Q: The target is the TFIIS N-terminal domain-containing protein from Myzomyia, and the binder is a 66-residue minibinder.

Target sequence: MATYDPMMTDFDVIREIKKRKRPWWKGHHSPMICEHLAKSLLVRMEQAAHEDEQLREKGKMVIKKLLLLKEFVEALHKTYLHRELLENGLLRVIGLWIKPAGNCILAFSVIRKRLLGSLLAVAGIEVKHLKQCELPKILMKLRVHKNETRHNRRLANELVNRWVRMVYNIPTRVKREQPRQSDL

Starting binder, the first template: MSTKQIEKLLITVAKELRKSGKPSTSALKKALRRVYKAFGGEDASPKMDPVVDKVLDVVFDDDDDE

Predicted starting complex, target first:
């Protein structure tokens, strides 16, 4: 039950949903379940970024993010998770995964490609989410970075342009100042 | 994910791993096997080692040409 707060486990929450005998396509995930799934995912993805940094400092092969990339992307395709992912720091964690270090692009090109591509399909990104993280700044660096691929520059450019329009409230193709209906 | 899609992914990953740290062939092979499993979905697939070996051959042959 959504009212039972501190002692409820993931299994308890899922079991209560199934007890309601709802059709399998309705009520899939309450806000509480989605928040738990989103927080759990983001903790694991953030830990992978930290483990990769530790491996890099030790001169070891850095592949922890690469091993988790498919799971991250699959979660991003689940539209019912978008709100909770954004509210719990999705953009900050993506920034950790793809940020460059000075002149070096640290993340694999496939990581940048798939995460940037998935971000284009994430619904509900608002100005508050952009202000809470370094991701816009990181994309501005990547889109002009000498070692970034042409494809990934295009993805970063599209995201930045979309977000600039959102922040400055600029319409894309609207004839300004025209009355509704038949005005010329 | 198809075997051909995984092969393309591994070629890209292998090239980038070699540029960043110049790993030994053994270390690179071990890493590529782990990536194959993460993206391929089939546990201990009999196709894994042939694919990884082909990727290594391609990556080291490209050093001669380009």
């Amino acid at each position: 039950m959504a009212t039972y707060d501190p002692m409820m486990t993931d299994f308890d929450v899922i079991r209560e949903i199934k007890k309601r005998k709802r059709p399998w396509w309705k009520g899939h995930h309450s806000p509480m379940i989605c928040e738990h799934l989103a927080k759990s995912l983001l903790v694991r993805m953030e830990q992978a970024a930290h483990e990769d940094e530790q491996l890099r400092e030790k001169g070891k092969m850095v592949i922890k993010k690469l091993l988790l990339l498919k799971e991250f992307v699959e979660a991003l395709h689940k539209t019912y998770l978008h709100r909770e992912l954004l509210e719990n720091g999705l953009l900050r964690v993506i920034g950790l995964w793809i940020k460059p270090a000075g002149n070096c692009i640290l993340a694999f090109s496939v990581i940048r490609k798939r995460l940037l591509g998935s971000l284009l399909a994430v619904a509900g990104i608002e100005v508050k989410h952009l202000k809470q993280c370094e991701l816009p700044k990181i994309l501005m660096k990547l889109r002009v970075h000498k070692n970034e691929t042409r494809h990934n520059r295009r993805l970063a450019n599209e995201l930045v342009n979309r977000w600039v329009r959102m922040v400055y409230n600029i319409p894309t193709r609207v004839k300004r100042e025209q009355p509704r209906q038949s005005d010329l | 994910m198809s075997t051909k899609q995984i092969e393309k992914l591994l070629i890209t990953v292998a090239k980038e791993l070699r540029k960043s740290g110049k790993p030994s062939t053994s270390a690179l092979k071990k890493a590529l096997r782990r990536v194959y499993k993460a993206f391929g979905g089939e546990d201990a697939s009999p196709k894994m080692d042939p694919v990884v070996d082909k990727v290594l051959d391609v990556v080291f042959d490209d050093d001669d040409d380009e």

All structures and binding outcomes discussed here come from a structure prediction model; no assay has measured any of them. The first mutation is R34Q, on the binder's helix 2. What does it do?

A: Predicted binding is essentially unchanged, so the template stays as it is. Arg34 lies against the target's Ile63 and Leu67, but its positive charge sits close to the target's Lys64. Gln34 keeps only the Leu67 contact. Perhaps losing the repulsion offsets losing the contact with Ile63.

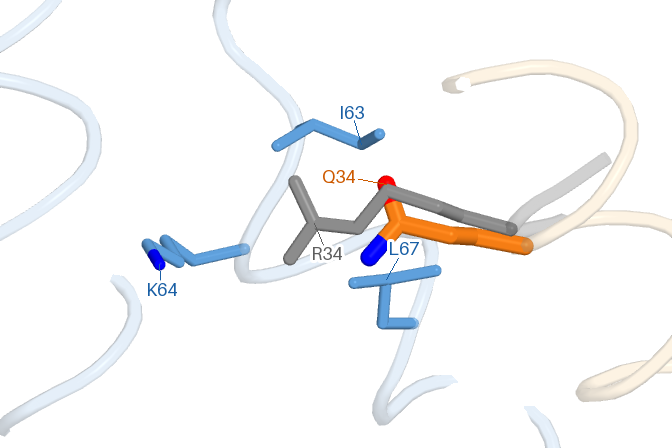
R34Q, with the old side chain in gray, the new one in orange and the target's Ile63, Lys64 and Leu67 in blue. Throughout, dashed lines are the polar contacts of just the one model drawn; the text goes by what most predictions agree on, which may be fewer bonds.

Q: Further along helix 2, F39A replaces a large aromatic side chain with a methyl group. How does that mutant fare?

A: The predicted effect is strongly negative, and the template stands. Phe39 covers the target's Leu66, Leu69 and the side chain of Lys70. Ala39 has only a faint contact with Lys70. The likely reason is size: alanine is too small to fill the space that the ring occupies.

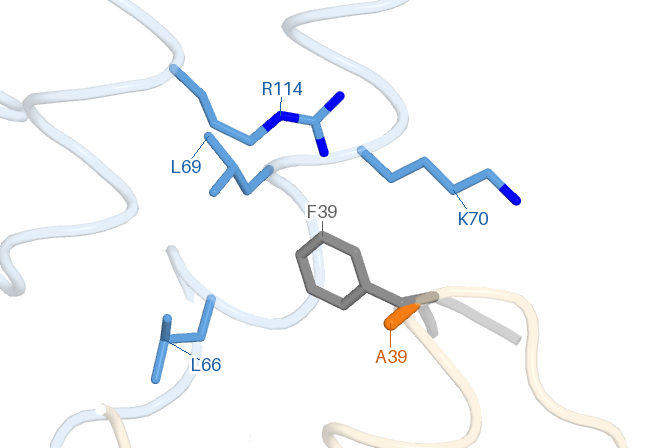
F39A beside the target's Leu66, Leu69, Lys70 and Arg114.

Q: The next mutant is E16V/A31F. Glu16 is on helix 1 and hydrogen-bonds to Ser109 of the target, including its backbone; Ala31, on helix 2, touches the target's Met61. What happens?

A: The modelled interface deteriorates badly, to the point that the model no longer places the binder reliably. The template is kept. Valine cannot make the hydrogen bonds of Glu16, which may contribute, but Phe31 arrives at the same time, so the two effects can't be separated.

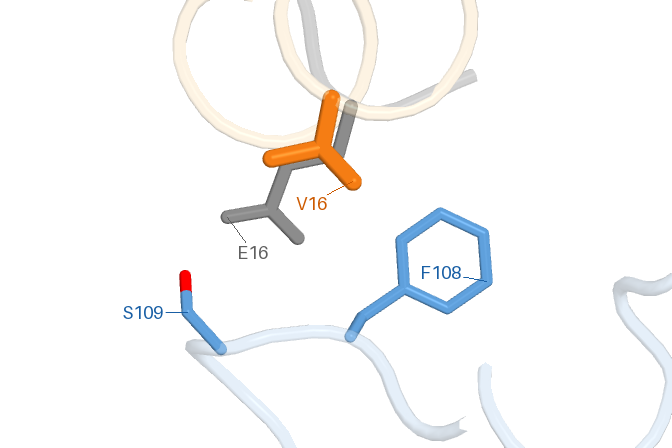
E16V, with the mutant laid onto the earlier design's pose, near the target's Phe108 and Ser109.

Q: V13F/R34F puts a phenylalanine on each helix. Val13 sits against the target's Leu66 and Phe108, and Arg34 is the residue near Lys64. Does the extra aromatic surface help?

A: It is predicted to bind far more weakly, again without a dependable placement, so the template doesn't change. Val13 already occupies a contact site, and a much bulkier ring may not fit there. That is only a guess, since either mutation could be responsible.

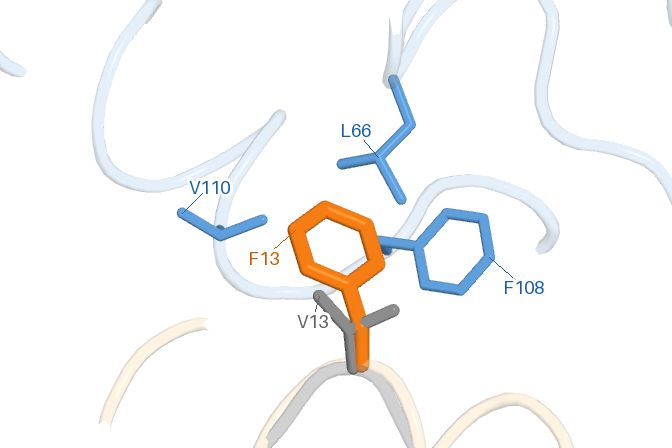
V13F, with the mutant laid onto the earlier design's pose, near the target's Leu66, Phe108 and Val110.

Q: What about L17M/A38L? Leu17, on helix 1, touches the target's Met61 and Phe108, while Ala38, on helix 2, touches Leu67.

A: Predicted affinity stays about level, but the binder is modelled in a different pose. Met17 now meets the target's Tyr168, and Leu38 meets Leu130, Lys131 and Val167. The result therefore says little about either position in the original site. The template remains.

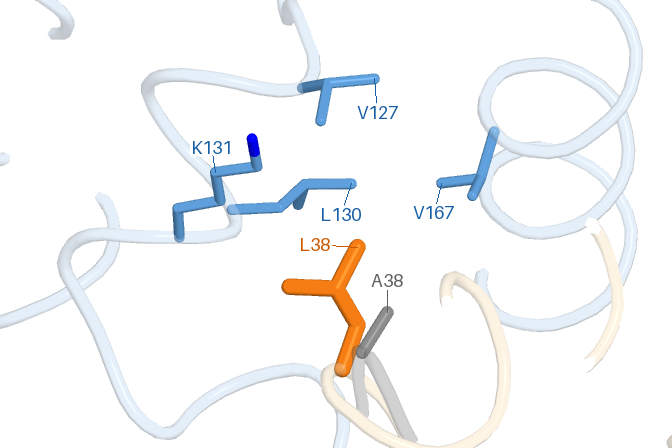
A38L, with the old binder laid onto the new pose, near the target's Val127, Leu130, Lys131 and Val167.

Q: L28I/V35M changes two helix 2 residues. Leu28 only grazes the target's Met61, and Val35 rests on Leu66. Is either swap noticeable?

A: Together they reduce predicted binding, and the template is retained. Both new side chains keep the old contacts, yet Ala31 loses its contact with Met61. The contacts don't show which mutation causes the drop.

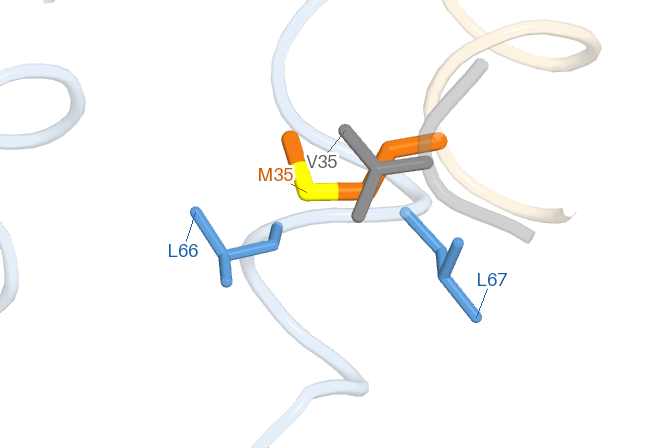
V35M beside the target's Leu66 and Leu67.

Q: S20Q lengthens a polar side chain near the end of helix 1. Ser20 has no steady contact with the target. Does the longer one matter?

A: Predicted binding is improved, and S20Q is carried forward in a new template. Gln20 reaches the target's Val62 and Phe108, though only lightly, and the neighbouring Leu17 gains contact with Ile63. The extra length probably helps, by bringing the side chain within reach of the target.

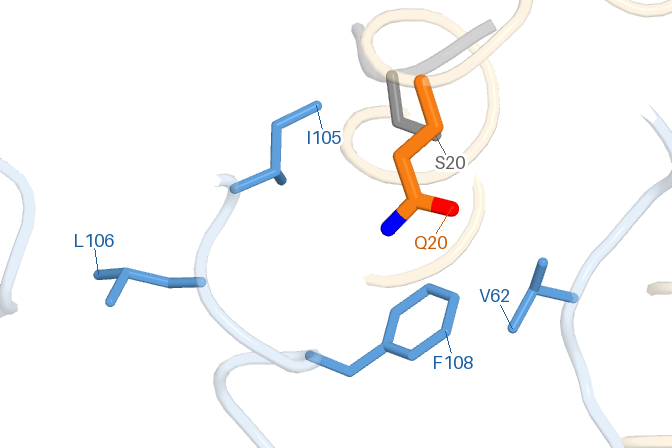
S20Q near the target's Val62, Ile105, Leu106 and Phe108.

Q: On that template, E16R/L17F reverses the charge at 16 and places an aromatic ring at 17. Where does that lead?

A: Predicted affinity is much the same, so the template with Gln20 stands. Arg16 gives up the hydrogen bonds to Ser109 but makes one to the backbone of Leu106. Phe17 keeps the target's Met61, Ile63 and Phe108 and adds Val62. Gains at 17 may be balancing losses at 16, though this pair alone can't show it.

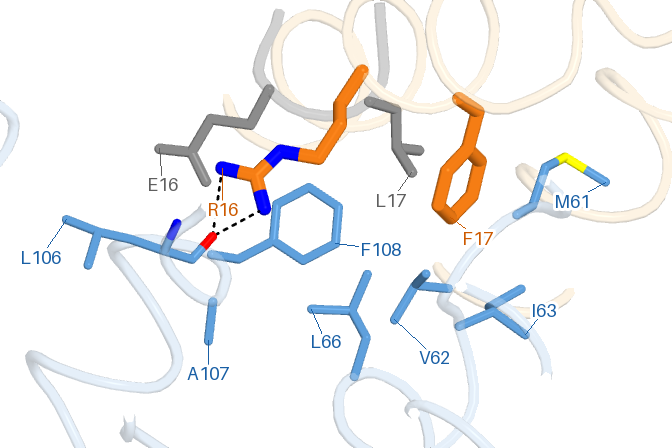
E16R and L17F among the target's Met61, Val62, Ile63, Leu66, Leu106, Ala107 and Phe108.

Q: E16Q isolates position 16, removing the charge while keeping nearly the same shape. Is a neutral side chain enough?

A: No, predicted affinity decreases, and the template is unchanged. Gln16 still touches the target's Phe108 but has neither hydrogen bond to Ser109. Val13 and Gln20 pick up contacts, which evidently don't compensate. The lost hydrogen bonds are the likeliest cause.

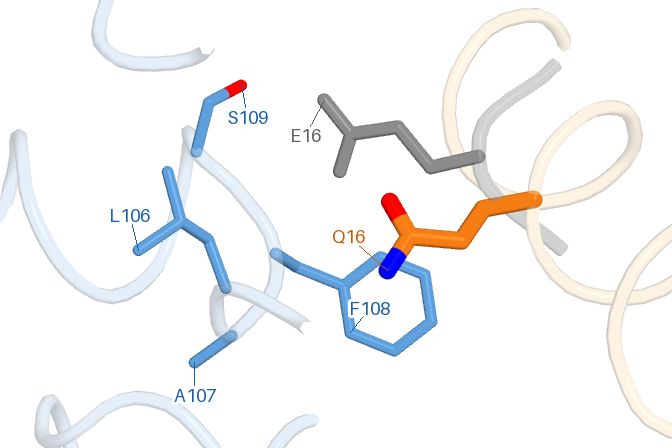
E16Q near the target's Leu106, Ala107, Phe108 and Ser109.

Q: A38S/F39I returns to helix 2. In this template Phe39 lies against the target's Leu69 and Arg114. Can a smaller branched side chain replace it?

A: The mutant is predicted to bind more weakly, and the template holds. Ser38 keeps the contact with Leu67, whereas Ile39 is left with a slight touch on Lys70. The lost contacts at 39 are the more visible change, but the two mutations came together.

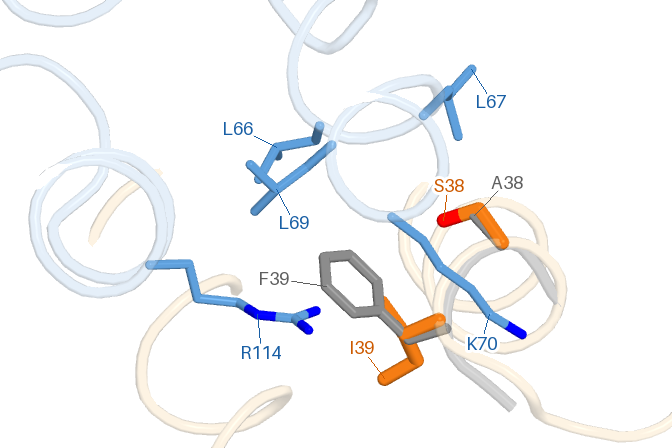
A38S and F39I near the target's Leu66, Leu67, Leu69, Lys70 and Arg114.

Q: Now E16K, a single mutation that puts a positive charge at 16. How does it do without a partner mutation?

A: The predicted effect is negative, and large; the template stays. Lys16 hydrogen-bonds to the backbone of Leu106 and still touches Phe108, but both bonds to Ser109 are gone. Several neighbours gain contacts without rescuing the design. The new hydrogen bond seems a poor substitute for those of Glu16.

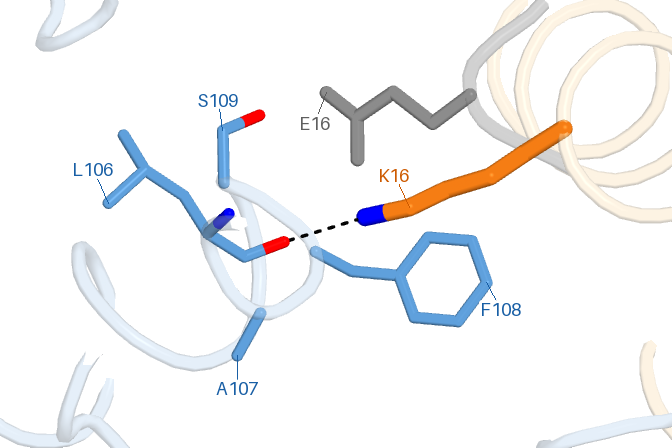
E16K near the target's Leu106, Ala107, Phe108 and Ser109.

Q: L9F/E16L makes helix 1 more hydrophobic. Leu9 sits against the target's Val110. Does greasy surface serve better here?

A: Predicted binding is greatly reduced, so the template is kept. Phe9 still meets Val110 and Leu16 still meets Phe108, but Leu16 cannot hydrogen-bond to Ser109. That loss is a plausible cause, with a possible share from Phe9.

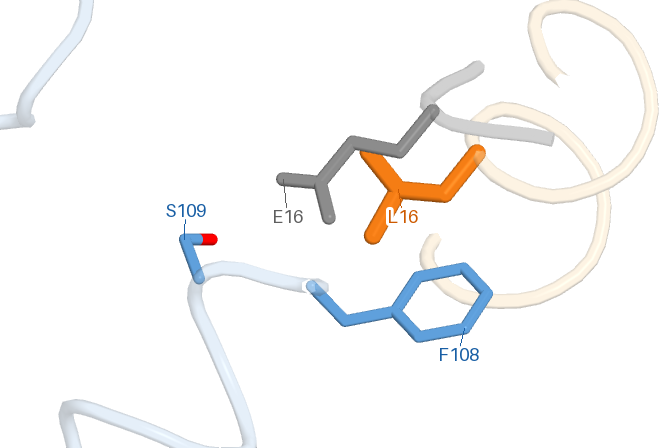
E16L near the target's Phe108 and Ser109.

Q: V35I adds a single carbon to the helix 2 residue resting on Leu66. Is the change felt?

A: Hardly: predicted binding is unchanged, and the template remains. Ile35 spreads light contact over the target's Ile63, Leu66 and Leu67 in place of Val35's firmer contact with Leu66. The two side chains are similar in size and equally nonpolar, which fits the result.

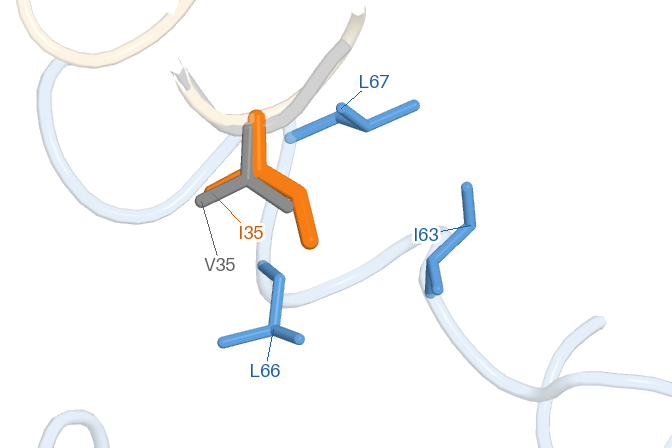
V35I beside the target's Ile63, Leu66 and Leu67.

Q: L17Y/G21W brings two aromatic residues to helix 1. Leu17 touches the target's Met61, Ile63 and Phe108; Gly21 has no steady contact. What is the result?

A: The modelled interface improves, and both mutations enter the new template. Tyr17 touches Met61, Leu66 and Phe108 and hydrogen-bonds to the backbone of Val62. Trp21 covers the target's Arg56, Lys60, Met61 and Val62 and hydrogen-bonds to the backbone of Lys60. Large aromatic side chains that also carry a polar group seem to suit this mixed surface, but the gain belongs to the pair.

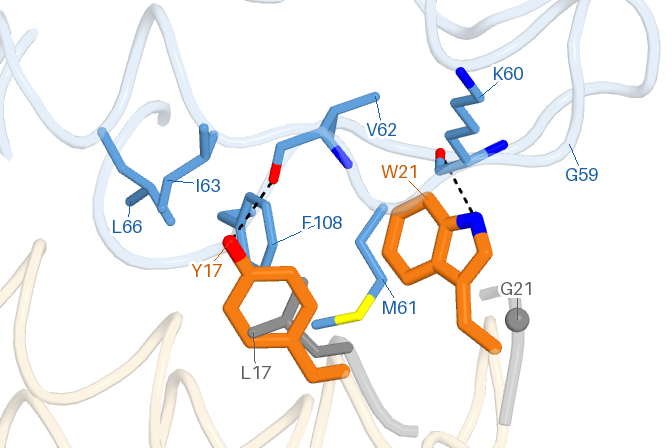
L17Y and G21W among the target's Gly59, Lys60, Met61, Val62, Ile63, Leu66 and Phe108.

Q: Would another tyrosine help? L28Y places one on helix 2, where Leu28 just brushes Met61.

A: Predicted affinity decreases, and the template stands. Tyr28 has no steady contact with the target, and Trp21 loses its contact with Arg56. An aromatic ring seems to be of little use where it finds no surface to cover.

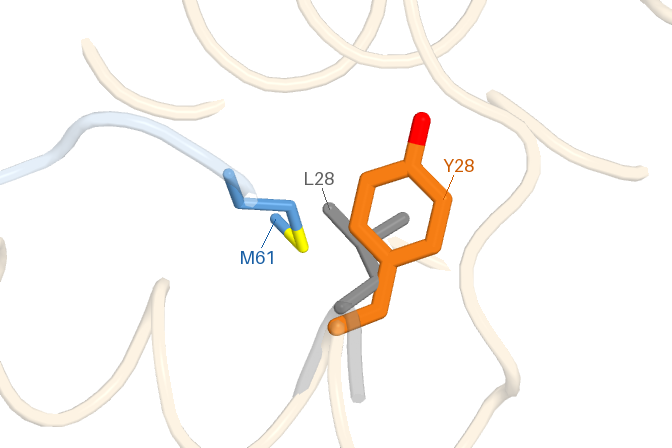
L28Y near the target's Met61.

Q: Y17E swaps the new tyrosine for a charged side chain. What becomes of the interface?

A: It is predicted to bind far more weakly, and the template is kept. Glu17 still touches Met61 and Phe108 but loses Leu66 and the hydrogen bond to the backbone of Val62. A negative charge is probably costly among these largely nonpolar neighbours.

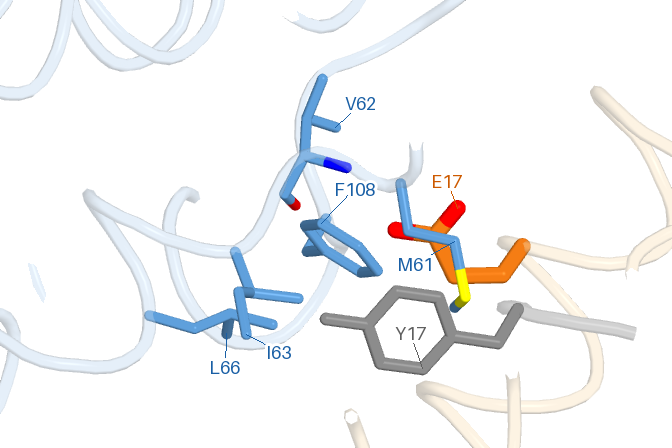
Y17E among the target's Met61, Val62, Ile63, Leu66 and Phe108.

Q: Which design is best overall, then, and what does this target want from a binder?

A: The best is the template carrying S20Q, L17Y and G21W, which is predicted to bind more tightly than the starting design.

Final binder: MSTKQIEKLLITVAKEYRKQWKPSTSALKKALRRVYKAFGGEDASPKMDPVVDKVLDVVFDDDDDE

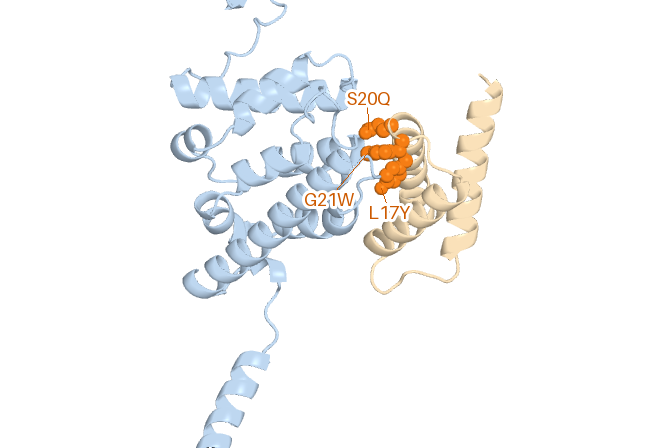
The whole final complex, with the target in pale blue, the binder in pale orange and the side chains that differ from the start as orange spheres.

The predictions favor a helix 1 that combines nonpolar contact with a few well-placed hydrogen bonds. Position 16 favors glutamate, which bonds to the target's Ser109: glutamine and lysine are each worse alone, and valine and leucine fail in pairs. Arginine holds level only alongside L17F. Position 17 favors a large, mostly nonpolar side chain against Met61 and Phe108, and a negative charge there is to be avoided. Tyrosine at 17 and tryptophan at 21 work as a pair, with their separate shares unknown. At 20, glutamine is favored over serine.

On helix 2, position 39 needs a bulky side chain, and phenylalanine is the best seen; alanine is clearly too small. Position 35 accepts valine or isoleucine, while methionine is doubtful, having been tried only with L28I. Position 34 tolerates glutamine as well as arginine. Leucine at 28 is better left alone than changed to tyrosine. Finally, extra bulk at 13 or 31 is a risk, though neither position was tested by itself.